Target, trafficking protein particle complex subunit 13 from sordariomyceta (possibly one domain): MKTPSLTTNLPVSFASDSTPSSPASDPLSQPAAPPTDLAPAASLQGIITCHLREEGPHVLAVTVSYTETTATSGRVRSFRKLYQFVARPALVVRTKIGLVDGGWALEAQLENVGEEALVLENVRLDTKSWFRARSLESLWDEKGEKGKAVVGRGGVQQVCFVVEKVGEPDEIGEGGKVFMGVLNISWRGPMGNMGELSTGWLGLKLKS

Starting design, a 70-residue minibinder: DDDYDDDDDDDDDDDWNRKGKKYKRRKTKADSPVHIRFKISSESLDDEGLELLNASSGEALAQPKLTLKR

Folding the sequences together gives this model.
Amino acid sequence: MKTPSLTTNLPVSFASDSTPSSPASDPLSQPAAPPTDLAPAASLQGIITCHLREEGPHVLAVTVSYTETTATSGRVRSFRKLYQFVARPALVVRTKIGLVDGGWALEAQLENVGEEALVLENVRLDTKSWFRARSLESLWDEKGEKGKAVVGRGGVQQVCFVVEKVGEPDEIGEGGKVFMGVLNISWRGPMGNMGELSTGWLGLKLKS
Amino acid sequence: DDDYDDDDDDDDDDDWNRKGKKYKRRKTKADSPVHIRFKISSESLDDEGLELLNASSGEALAQPKLTLKR
Repeated sequence: MKTPSLTTNLPVSFASDSTPSSPASDPLSQPAAPPTDLAPAASLQGIITCHLREEGPHVLAVTVSYTETTATSGRVRSFRKLYQFVARPALVVRTKIGLVDGGWALEAQLENVGEEALVLENVRLDTKSWFRARSLESLWDEKGEKGKAVVGRGGVQQVCFVVEKVGEPDEIGEGGKVFMGVLNISWRGPMGNMGELSTGWLGLKLKS
Repeated sequence: DDDYDDDDDDDDDDDWNRKGKKYKRRKTKADSPVHIRFKISSESLDDEGLELLNASSGEALAQPKLTLKR
């Protein structure tokens, strides 16, 4: 069982409550960024940014280091706290490829498995150079501006592409298998935050 | 060797030319930032004084639900 780990460090400079002194007393300015001073009886809030690349259980390890400064010295202390969480996908992508006259049709279902509605900003099939794809959906492409599909909680948006062969593949695998392309999807949540995901390579078999 | 079983079937062989009989769920790659707010209190500079508040977010690939570890 594999559990991805996320690690971050929060450098914090804690200002001692000792006698106030001239402006010359500073935390410890240094390396690249000065730490944040924390006054007595105060709290500090901030933002940790983590990049999530897998779904499932995660462990976030937060290490906080800080300096207690007194009139005579500074003492560096640190502590570490572990948090467990489950990363869940917002969209589940399902595809199938079928033969049609003149080529193939790629059908994709994009299911919103999250709890909030999403706006699909772009759904694009990026193909190898010996294939060409044309979207049959013009919701987000029609006037050069954007027709955007809103996918409600639990909803499924279907998109379809027609794929044709326009050249000879450089690589043909066993049984005529050929990579065709990658489906790239971007969307925006209710707060305007963007999400992106891509499939792995989608393939098809050439007729013999 | 006896490690081969159904759970270990790789979907790669099933990706090719699936005639419109069923949809196949795709593994996806994502790289989405998740913003997690934290709060540190000077009155408890230890792991009890560190709180991770719920992340904002609108990030669409992952929505972590944080649980304070005991």

The site is spread over the target's strands. The binder pairs its backbone with target Leu44 to Leu52 and with Val93 and Thr95, and lays leucines against target Tyr66, Phe79, Tyr83 and Phe85. Every structure and binding outcome described here is computed, not measured.

## Round 1: P33T

Binder Pro33 only grazes target Thr49, Cys50 and His51. The P33T variant is predicted to engage the target more strongly than the starting design, and becomes the baseline. Thr33 hydrogen-bonds to target His51 and pairs backbones with Met194. Threonine probably helps by supplying a hydroxyl and a backbone NH, both missing from proline.

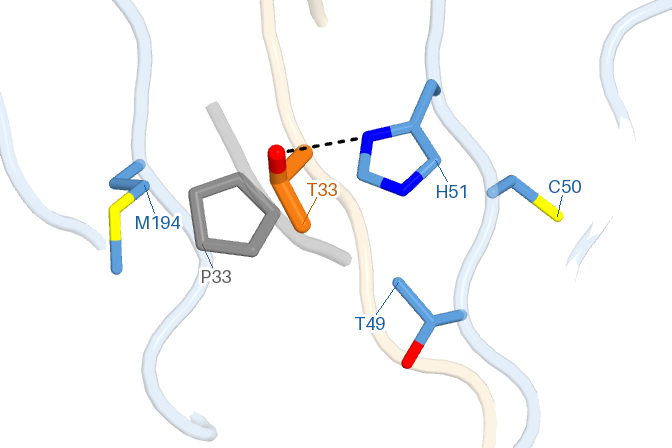
P33T beside target Thr49, Cys50, His51 and Met194, with the old side chain gray, the new one orange and the target blue. Dashes in these pictures mark polar contacts in a single prediction; the text goes by what most predictions agree on, which may be fewer bonds.

## Round 2: R26W/V34L

Binder Arg26 lies against target Thr95, Thr199 and Leu202, while Val34 contacts target Cys50 and Asn193. Predicted binding is down against the baseline, so neither swap stays. Trp26 adds packing with target Val93 and Gly200, and Leu34 reaches target Phe85. However, the pose shifts and binder Thr28 leaves target Val93, Ser198 and Thr199, which may outweigh those gains.

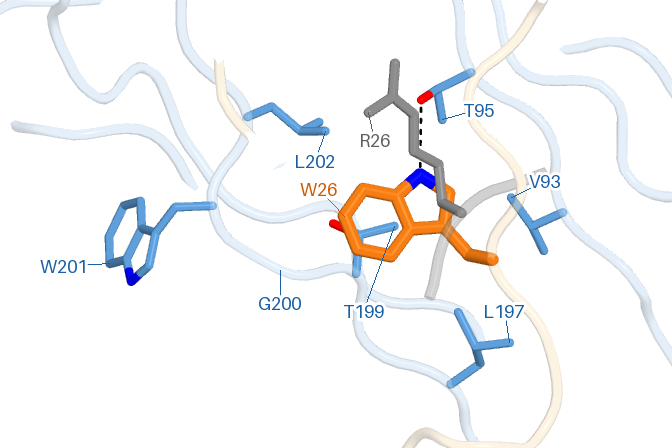
R26W among target Val93, Thr95, Thr199 and Leu202.

## Round 3: R26W/F38Y

R26W returns with a swap at binder Phe38, which rests on target Phe14 and Gly46 to Ile48. The change hurts modelled binding and is dropped. Tyr38 keeps its backbone bond to target Gly46, but binder Thr28 again loses target Val93 and Ser198. Suspicion falls on the bulky tryptophan nearby.

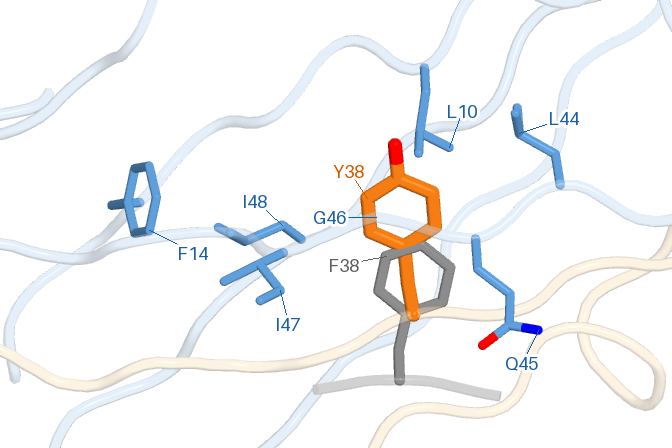
F38Y beside target Leu10, Phe14 and Leu44 to Ile48.

## Round 4: R26W/K69I

Here R26W accompanies a swap at binder Lys69, which touches target Ala90 and Gly114. Predicted affinity goes down, and the baseline stands. Ile69 finds no lasting partner, and binder Thr28 loses the same packing again. Trp26 is the likely common cause, although it is not tested alone.

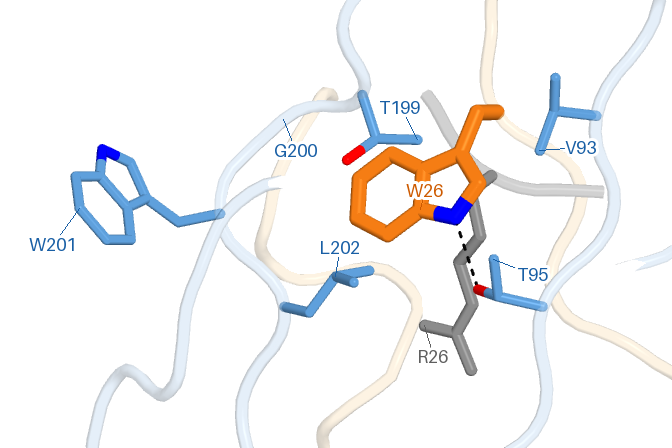
R26W near target Val93, Thr95, Gly200 and Leu202.

## Round 5: A62S/P64T

Neither binder Ala62 nor Pro64 holds a steady contact in the baseline. With A62S/P64T, computed binding improves, and both are carried forward. Ser62 and Thr64 merely brush target Tyr83 and Gln84, but binder Gln63, between them, now pairs backbones with Gln84. Removing proline may free this segment to align, though the two swaps cannot be separated.

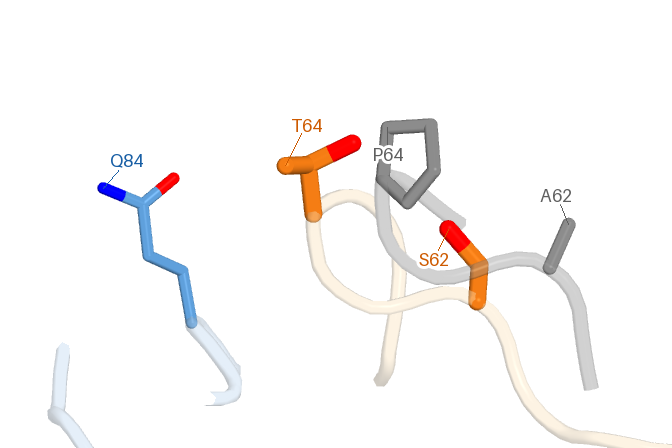
A62S/P64T beside target Gln84.

## Round 6: D1E/K65R

Binder Asp1 has no stable partner, and Lys65 grazes target Gln84. On this prediction, D1E/K65R would make binding weaker, so it is discarded. Both swaps preserve charge and gain no contact. Some hydrogen bonds rearrange elsewhere, but the contacts do not clearly explain the decline.

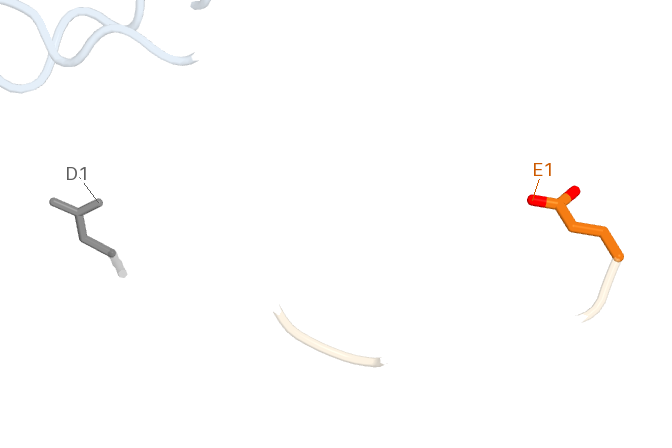
D1E, with the old binder laid onto the new pose and no target residue close enough to draw.

## Round 7: R25Y/S44Q

Binder Arg25 leans on target Val92, while binder Ser44 has no regular contact. The variant is predicted to engage the target less strongly than the baseline and is dropped. Gln44 stays unengaged, but Tyr25 takes over binder Tyr23's site, including its hydrogen bonds to target Glu107 and Gln158. The loop slips by two residues, suggesting that the tyrosines compete for one site.

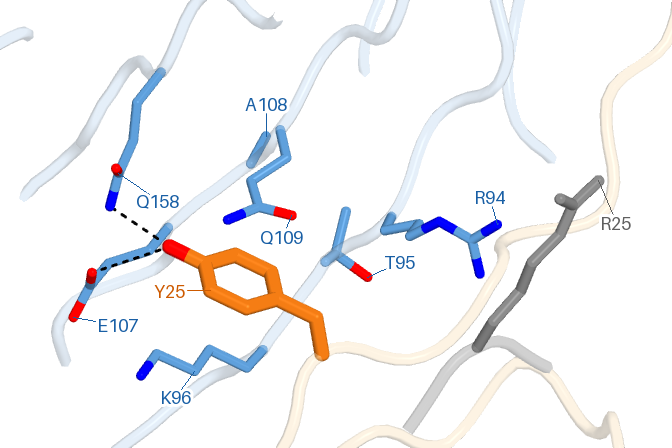
R25Y near target Arg94, Glu107 and Gln158, with the old binder laid onto the new pose.

## Round 8: Q63V/K69I

Binder Gln63 contacts target Lys81 to Gln84, and Lys69 touches target Ala90 and Val113. Modelled binding is up against the baseline, and both swaps stay. The pose shifts: Val63 settles on target Phe85, Ile69 pairs backbones with target Leu82, and binder Arg25 gains a salt bridge to target Glu55. Valine and isoleucine favor extended backbones, which may suit this strand. Ile69 made no such contact in round 4, so its role seems to depend on context.

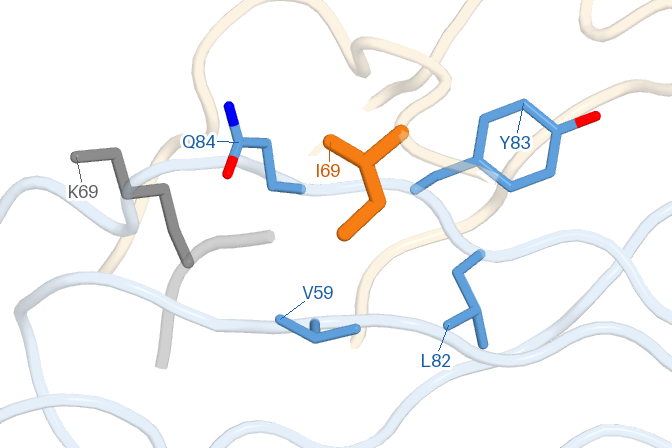
K69I near target Leu82, Tyr83 and Gln84, with the old binder overlaid on the new pose.

## Round 9: E48D/L50F

Binder Glu48 contacts target Phe79 and Lys81, and Leu50 nestles against target Val62, Lys81 and Tyr83. The change hurts predicted binding badly and is rejected. Phe50 reaches further, to target Leu10, Val64 and Phe79, but Asp48 nearly lets go, and distant contacts with target Glu55 vanish. The larger ring may fit only at the expense of the surrounding interface.

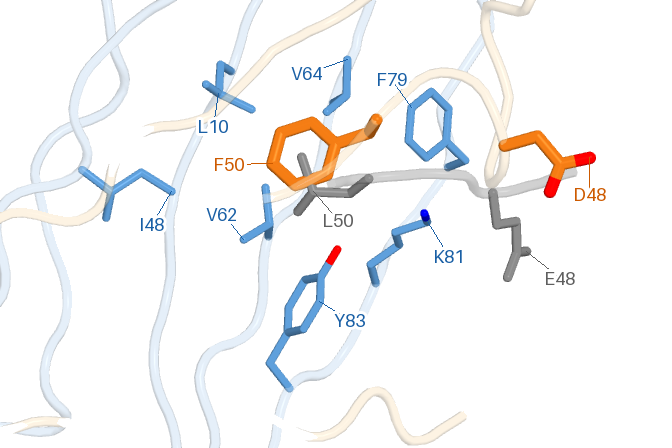
E48D/L50F near target Val62, Phe79, Lys81 and Tyr83, with the old binder overlaid on the new pose.

## Round 10: D9N/R70N

Binder Asp9 lacks a steady contact, while Arg70 pairs backbones with target Leu82. Predicted affinity stays about the same, and so the baseline is retained. Asn9 remains unengaged, and Asn70 hydrogen-bonds to the backbone of target Arg80 and Leu82, apparently an even trade.

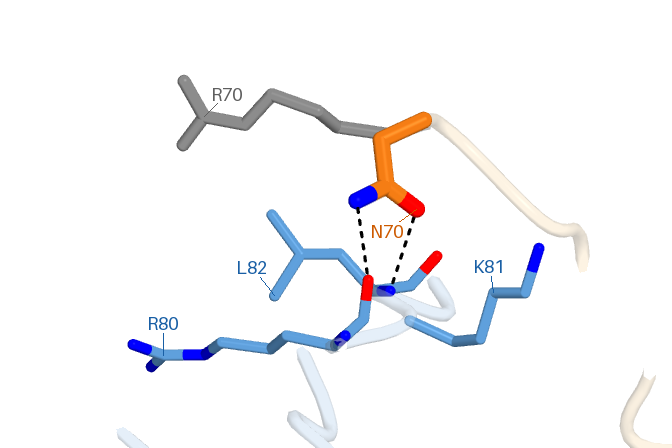
R70N beside target Arg80, Lys81 and Leu82.

## Round 11: S32A

Binder Ser32 pairs backbones with target Leu52. Computed binding is essentially unaffected by S32A, which is not adopted. Ala32 makes the same bond, so the hydroxyl appears dispensable.

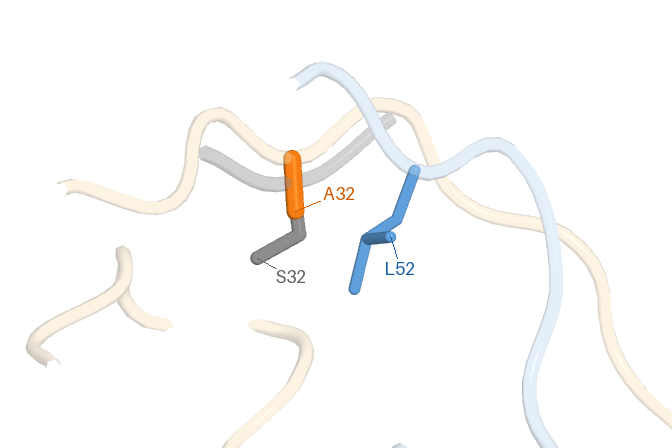
S32A beside target Leu52.

## Round 12: T28V/E59G/T64S

Binder Thr28 hydrogen-bonds to target Glu55, Glu59 to target Trp187 and Asn193, and Thr64 to target Val86. On this prediction, the swaps would make binding much the same, and none is kept. Val28 trades a side-chain hydrogen bond for packing on target Pro89 and Leu197, Gly59 loses nearly all contact, and Ser64 keeps its bonds. Gains and losses may cancel.

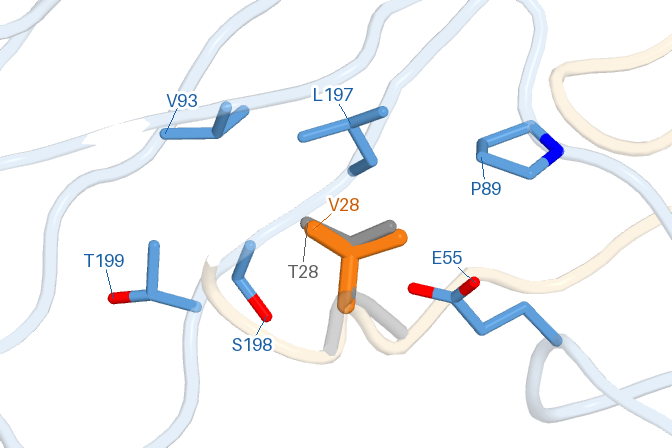
T28V among target Glu55, Pro89, Val93 and Leu197.

## Round 13: V34L/E48D/R70N

Binder Val34 contacts target Cys50 and Leu52, Glu48 contacts target Phe79 and Lys81, and Arg70 holds target Leu82. The variant is predicted to engage the target more strongly and becomes the baseline. Leu34 packs against target Cys50 and Phe85, Asp48 keeps its predecessor's contacts, and Asn70 bonds as in round 10.

Leucine's longer reach is a plausible contributor, but no swap is isolated. All three appeared earlier in rejected combinations, so a combination's result need not apply to each member.

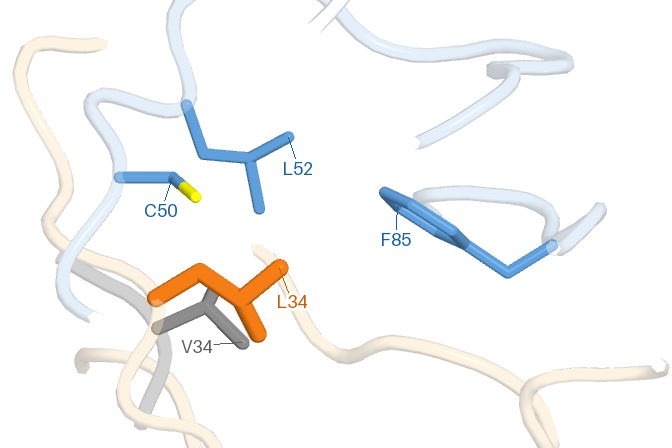
V34L beside target Cys50, Leu52 and Phe85.

## Round 14: K21L/Y23A

Binder Lys21 brushes target Lys96, while Tyr23 lies across target Arg94 to Lys96 and hydrogen-bonds to Glu107 and Gln158. Predicted binding is down against the baseline, and the pair is dropped. Neither new residue holds the target, and the shifted loop loses its backbone bonds to target Val93 and Thr95. Tyr23 probably anchors this stretch.

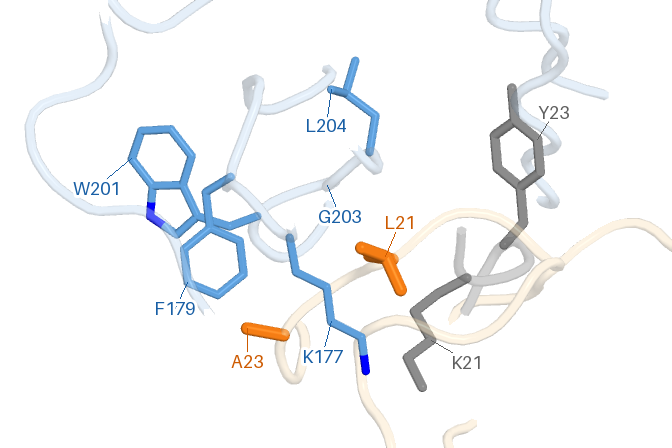
K21L/Y23A with target Lys177, Phe179, Trp201 and Leu204, the old binder laid onto the new pose.

## Round 15: T33Y

Binder Thr33 now only skims target Thr49 and Cys50. T33Y is about neutral for modelled binding and is not kept. Tyr33 likewise makes only glancing contact, suggesting that this side chain matters little in the current pose.

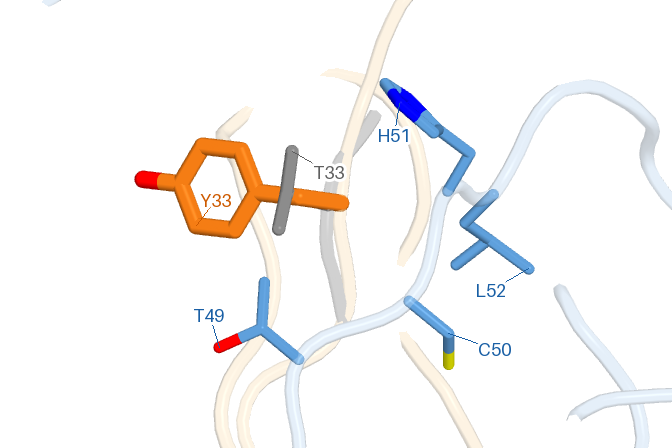
T33Y beside target Thr49 to Leu52.

## What the target wants

The best design comes from round 13. It carries P33T/V34L/E48D/A62S/Q63V/P64T/K69I/R70N and is predicted to bind far better than the start, with a confidently modelled interface.

Final sequence: DDDYDDDDDDDDDDDWNRKGKKYKRRKTKADSTLHIRFKISSESLDDDGLELLNASSGEALSVTKLTLIN

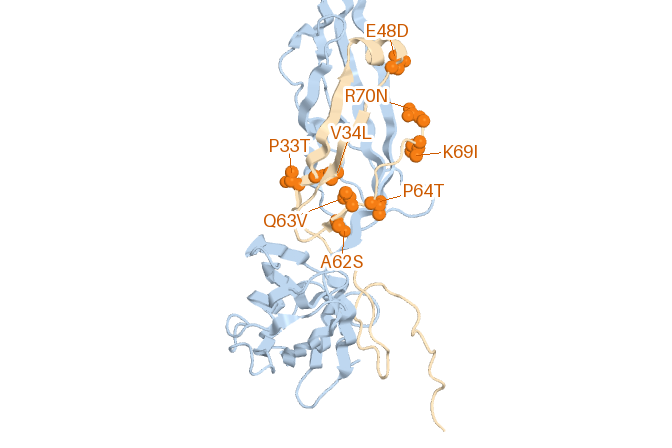
The final complex, with the target pale blue, the binder pale orange and side chains changed from the start as orange spheres.

The predictions favor an extended binder that pairs its backbone with the target's strands. Binder positions 24 and 26 meet target Thr95 and Val93, positions 32 to 40 follow target Leu52 to Leu44, and positions 60 to 69 follow target Ala90 to Leu82. Proline seems best avoided at binder positions 33 and 64.

For side chains, they favor a tyrosine at binder position 23 facing target Glu107 and Gln158, with Arg25 and Thr28 beside target Glu55. Medium-sized aliphatic residues appear to suit the hydrophobic patches: binder Leu34 and Val63 on target Phe85, Leu50 on target Val62, and Ile69 on target Leu82. Binder positions 32 and 33 tolerate alanine and tyrosine respectively.

The predictions disfavor designs that remove binder Tyr23 or put aromatics at positions 25, 26 or 50, although each was tried alongside another swap. Those larger rings gain local contacts while others disappear, so judge a swap by the whole interface.